Editing a nanobody against KhpA

The target is the bacterial RNA-binding protein KhpA: MEQLITTIAKAIVDHPDEVKVNREEKKGEIVYTLSVHQDDIGKVIGKQGRIAKAIRTVVYAAASGKSMRVTLKIND

The starting nanobody, numbered sequentially along the chain rather than by an antibody scheme: EVQLVESGGGLVQPGGSLRLSCAASGRTSIIALMGWFRQAPGQEREFVALINVRSGTADYSDSAKGRFTISRDNAKNTVYLQMNSLKPEDTGVYFCAAIGRGSFAGVYWGQGTQVTVSS

Every structure and outcome here is a computed prediction, not a laboratory measurement.

1. Does S103F undermine what the starting template already does well against the target? Result: No, it is predicted to keep pace. Ser103, in the binder's CDR3 loop, only grazes the target's Arg50, and phenylalanine only grazes Lys47. The ring finds little to rest against, and the template is unchanged.

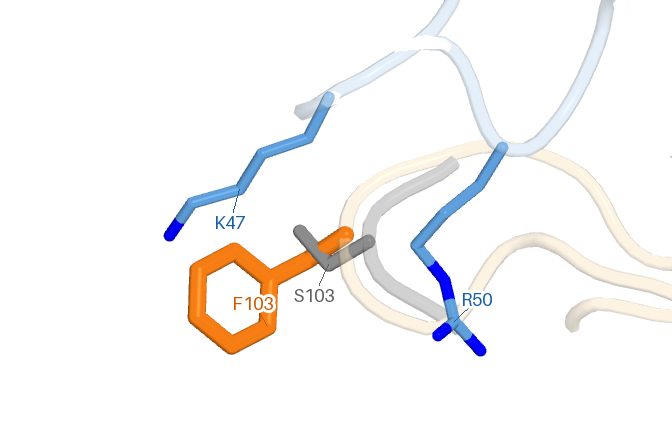
S103F near the target's Lys47 and Arg50, with the old side chain in gray, the new one in orange and target residues in blue. Each close-up shows one of several predicted models, with close polar atoms joined by dashes; the discussion ignores those that don't recur across predictions.

2. Is the L33F variant predicted to bind the target worse? Result: Yes, much worse. Leu33 in CDR1 nestles against the target's helical residues Thr7, Ile8 and Ala11. With phenylalanine, the complex cannot be modelled reliably. A rigid ring may be too bulky for this spot, so leucine stays.

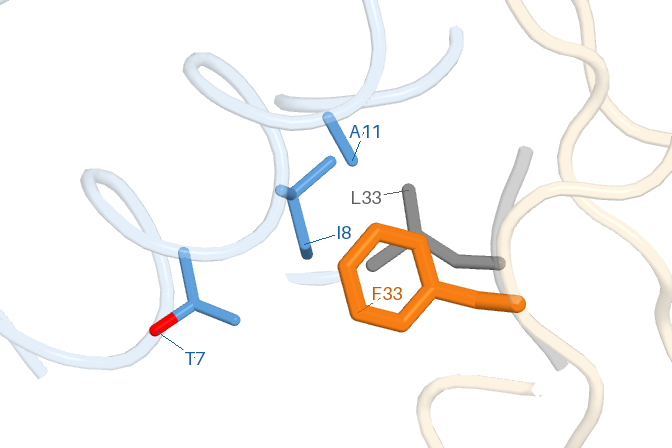
L33F beside the target's Thr7, Ile8 and Ala11.

3. Is N52G worth synthesizing if the goal is tighter binding? Result: Probably not; predicted binding looks unchanged. Asn52 in CDR2 brushes the target's Ala11, and glycine keeps no consistent contact. That light touch seems to contribute little. The template keeps asparagine.

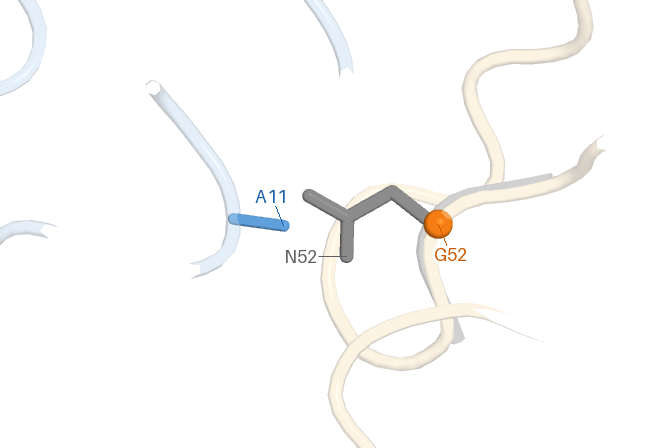
N52G near the target's Ala11.

4. Is A105Y expected to increase the binder's affinity? Result: No change is expected. Ala105 in CDR3 sits against the target's Ile51, while tyrosine only skims Ile51 and Arg50. The larger side chain makes no closer contact than a methyl group, and alanine stays.

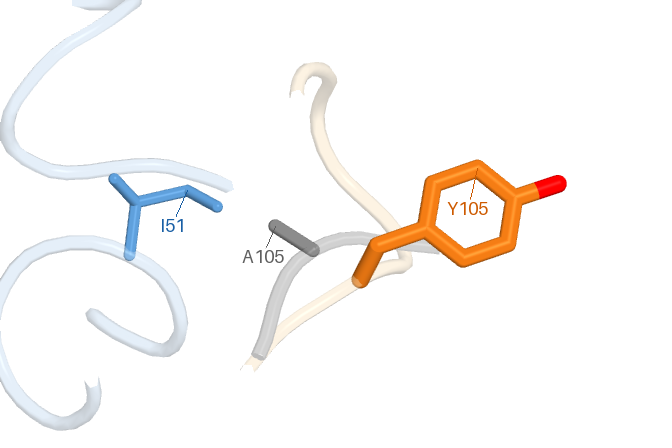
A105Y beside the target's Ile51.

5. Does L50V undermine the template's predicted hold on the target? Result: No, it builds on it. Leu50 in CDR2 rests on the target's Ile8, whereas valine meets Leu4 and Thr7. The binder's Asp59 also gains contact with Thr7, and its Val107 with the target's Thr57. A shorter hydrophobic side chain may let the surfaces settle together more comfortably. L50V enters the template.

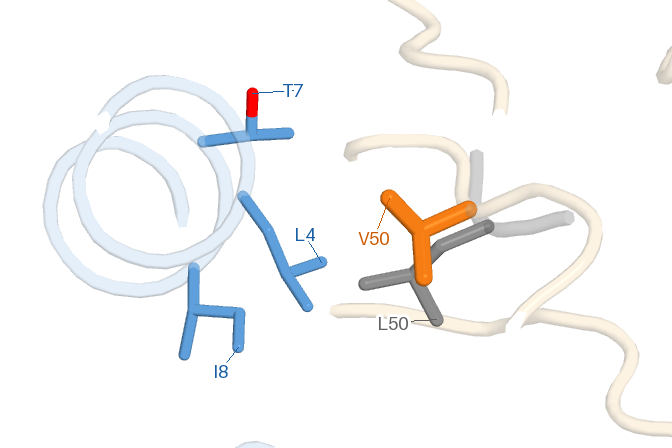
L50V with the target's Leu4, Thr7 and Ile8.

6. Is the variant with R101M and S103E predicted to bind worse? Result: No, better. In CDR3, Arg101 gives up a salt bridge with the target's Asp14, and methionine lies against the target's Ile12 and Ile51 instead. Where Ser103 only grazed the target's Arg50, Glu103 forms a backbone hydrogen bond with it. Methionine's flexible, nonpolar chain plausibly suits the isoleucines, but this design cannot divide the credit between the edits. Both are carried forward.

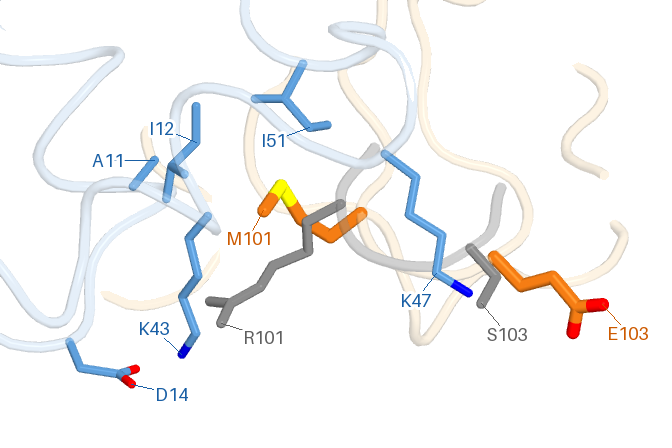
R101M and S103E with the target's Ala11, Ile12, Asp14, Lys43, Lys47 and Ile51.

7. Is R54K worth making for tighter binding? Result: Probably not; the prediction stays about level. The binder's Arg54, in CDR2, lightly touches the target's Ala11 and Val13. Lysine keeps the positive charge but makes no lasting contact, which suggests those touches matter little. Arginine stays.

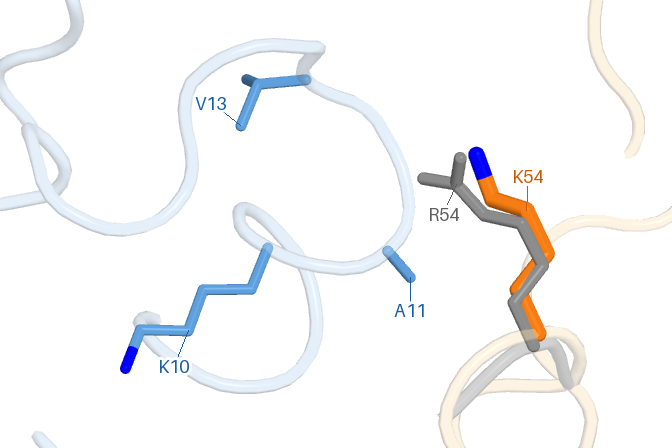
R54K near the target's Lys10, Ala11 and Val13.

8. Are M101S and G106Q together expected to increase affinity? Result: No, a large decrease is expected. Both lie in CDR3. Serine loses methionine's contact with the target's Ile12 and hardly reaches Ile51. Gly106 skims the target's Arg50, Ile51 and Ala54, and glutamine skims only Ala54. The binder's Ile99 also leaves Ala54, though its Glu103 gains a salt bridge with the target's Lys47. Lost hydrophobic contact is a likely cause, but neither edit is tested alone. Both are dropped.

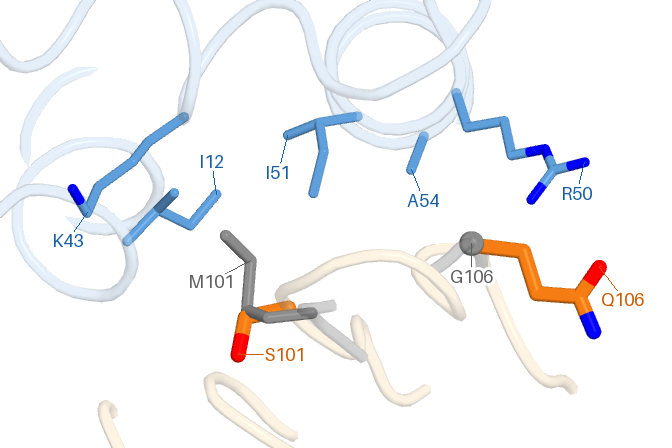
M101S and G106Q with the target's Ile12, Lys43, Arg50, Ile51 and Ala54.

9. Does D59W undermine what the template does well? Result: Yes, predicted binding weakens. Asp59 in CDR2 touches the target's Gln3 and hydrogen-bonds to the backbone of Leu4. Tryptophan spreads over Gln3, Leu4 and Thr7 but loses that bond, while the binder's Arg54 gains one to the target's Val13 backbone. Aspartate probably provides an anchor near the start of the helix that bulk cannot replace, and it stays.

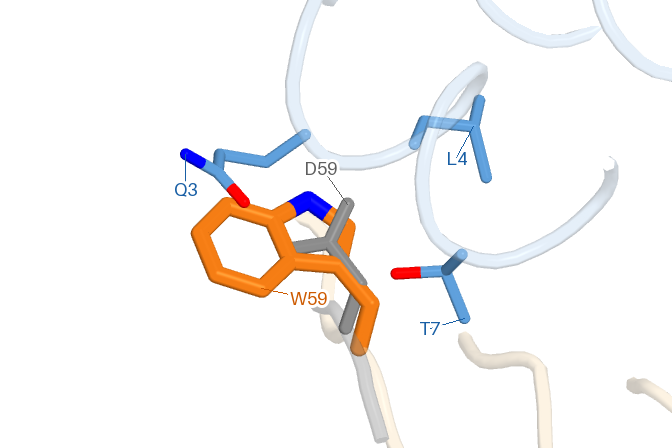
D59W against the target's Gln3, Leu4 and Thr7.

10. Is the V107M variant predicted to bind worse? Result: No, much better. Valine and methionine at this CDR3 position both contact the target's Ala54 and Thr57, so the visible changes lie elsewhere. The binder's framework Phe47 gains the target's Val58 and Ala61, and its Met101 gains Lys43. Meanwhile the binder's Val50 loses Leu4, Ile99 loses Val58, and Glu103 loses its backbone bond to Arg50. The longer, flexible side chain may seat the binder better along this helix, although the contacts alone do not explain so large a gain. V107M joins the template.

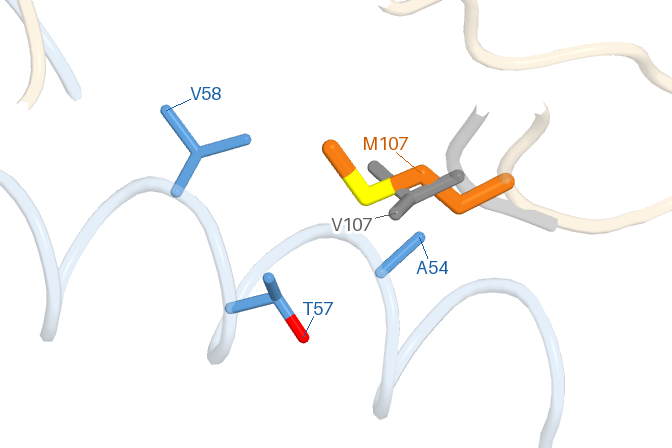
V107M against the target's Ala54, Thr57 and Val58.

11. Is E103A worth synthesizing for a tighter binder? Result: Probably not; modelled binding is about the same. Glu103 now only brushes the target's Lys47, and alanine brushes Arg50. The binder's Arg54 gains a hydrogen bond to the target's Val13 backbone. Glutamate stays but appears dispensable, which hints that Met101 is the more useful half of design 6.

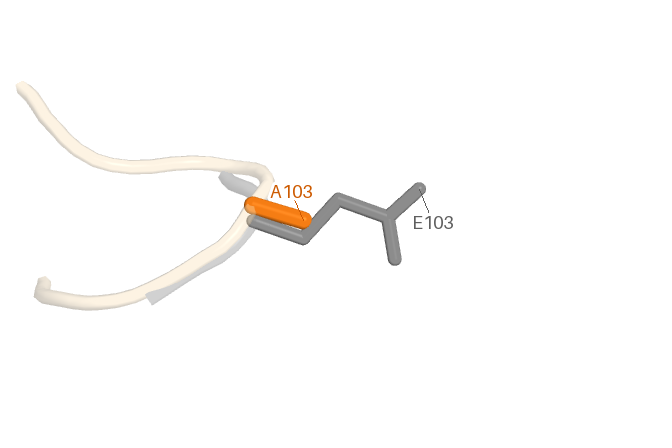
E103A, with no target residue close enough to be drawn.

12. Is F104A expected to raise affinity? Result: No change is expected. Neither side chain at this CDR3 position engages the target consistently, so the ring seems to add little. A new salt bridge between the binder's Glu103 and the target's Lys47 brings no net gain. The template keeps phenylalanine.

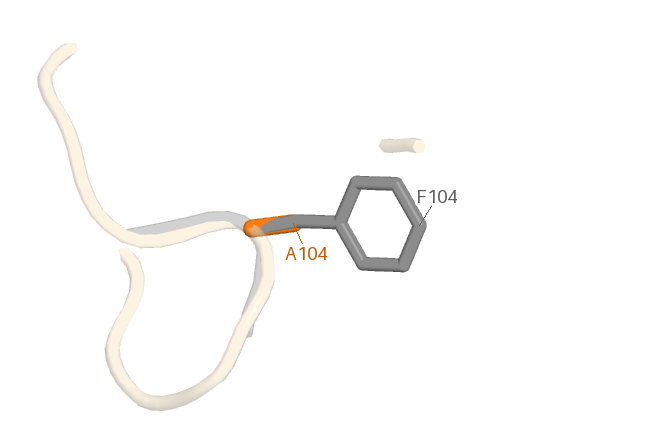
F104A, with no target residue near enough to appear.

13. Do N52D and M107Y undermine the template's predicted binding? Result: Yes, severely. Asp52 keeps asparagine's contact with the target's Ala11, now a close one, and adds a hydrogen bond to its backbone. The binder's Arg54 also bonds to the backbones of the target's Lys10 and Val13. However, Tyr107 keeps only the target's Ala54, losing Thr57, and the binder's Phe47 comes away from Val58 and Ala61. The ring may disturb the fit that methionine allows, though the new charge at 52 could share the blame. Neither edit is kept.

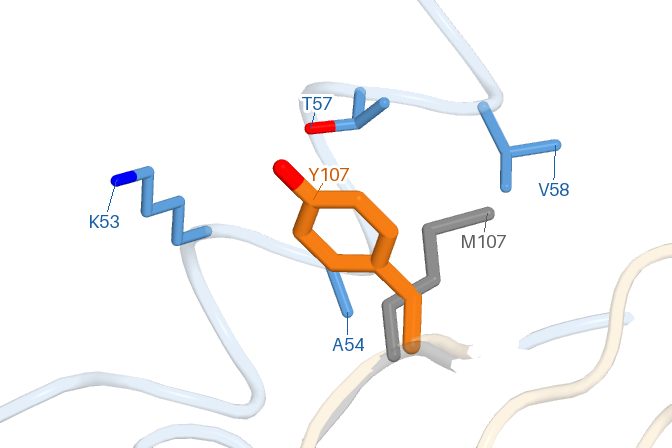
M107Y with the target's Lys53, Ala54, Thr57 and Val58.

14. Is the G106D variant predicted to bind worse? Result: No, about equally. Gly106 skims the target's Arg50 and Ile51, whereas aspartate settles against Arg50 without forming a salt bridge. The binder's Asp59 loses contact with the target's Gln3. There appears to be room for aspartate but no net reward, so glycine stays.

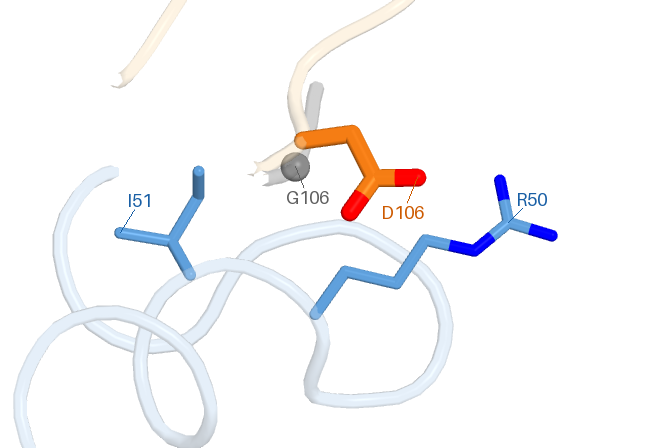
G106D beside the target's Arg50 and Ile51.

15. Is L33Y worth making if tighter binding is the aim? Result: No, it is predicted to bind far worse. Leu33 lies against the target's Ile8 and Ala11, and with tyrosine no dependable binding arrangement emerges. This echoes L33F and supports the idea that an aromatic ring does not fit here. Leucine is retained.

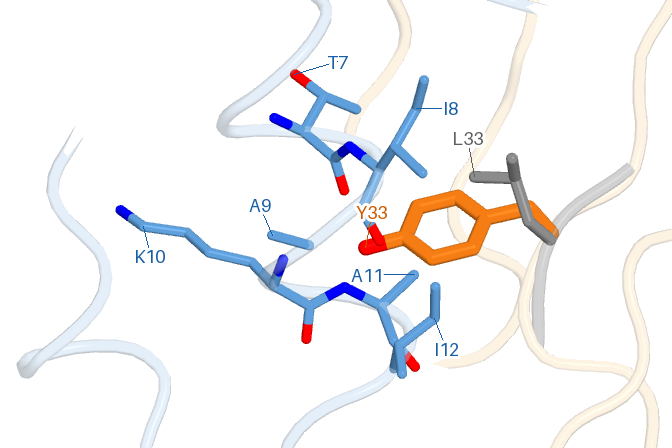
L33Y laid onto the earlier design's pose, with the target's Thr7, Ile8, Ala9, Lys10, Ala11 and Ile12.

16. Is M101W expected to increase affinity? Result: No, a steep drop is expected. Met101 spans the target's Ile12, Lys43 and Ile51, while tryptophan holds only Ile12. The binder's Met107 gains the target's Val58 as its Phe47 loses it. Hydrophobicity alone seems insufficient at 101, where a slim chain can probably reach further into the site than a broad ring. Methionine stays.

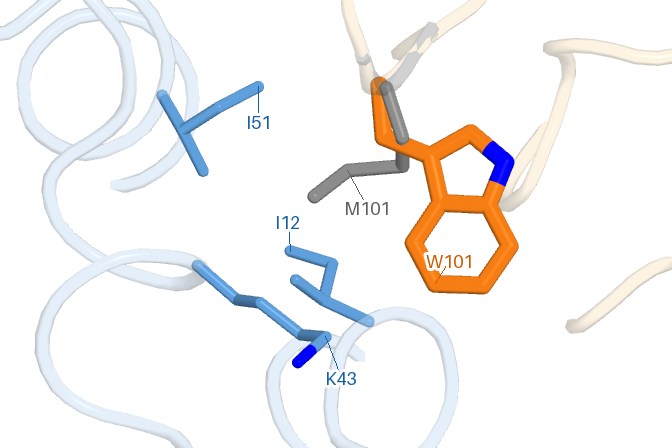
M101W with the target's Ile12, Lys43 and Ile51.

The best design overall is design 10, carrying L50V, R101M, S103E and V107M. It is predicted to bind far better than the start, with a confidently modelled interface.

Its sequence is: EVQLVESGGGLVQPGGSLRLSCAASGRTSIIALMGWFRQAPGQEREFVAVINVRSGTADYSDSAKGRFTISRDNAKNTVYLQMNSLKPEDTGVYFCAAIGMGEFAGMYWGQGTQVTVSS

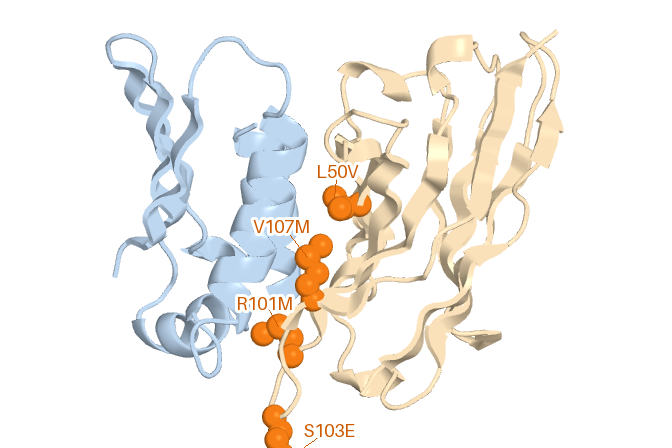
The whole final complex, with the target in pale blue, the binder in pale orange and the side chains that differ from the start as orange spheres.

What does KhpA want from a binder? The predictions favor well-fitted nonpolar side chains against its helices. On the binder, that means leucine at 33 against the target's Ile8 and Ala11, methionine at 101 across Ile12, Lys43 and Ile51, and methionine at 107 against Ala54 and Thr57. They also favor valine over leucine at binder position 50, although its direct contacts do not persist, and aspartate at 59 for its hydrogen bond to the target's Leu4 backbone.

The binder's framework Phe37 and Phe47 cover the target's Val58 and Ala61, with Phe47 also reaching Leu4 and Ala62. The binder's Ala32 and Asn52 meet Ala11, its Ile99 meets Ala54, and its Ala105 meets Ile51. Of these, the phenylalanines, Ala32 and Ile99 are never edited, so their preferences are untested.

Single edits at binder positions 52, 54 and 103 to 106 make little predicted difference. The predictions argue against aromatic rings at 33, tryptophan at 59 or 101, and the pairs M101S with G106Q and N52D with M107Y. Extra hydrogen bonds or salt bridges do not rescue the designs in which the central hydrophobic contacts come apart.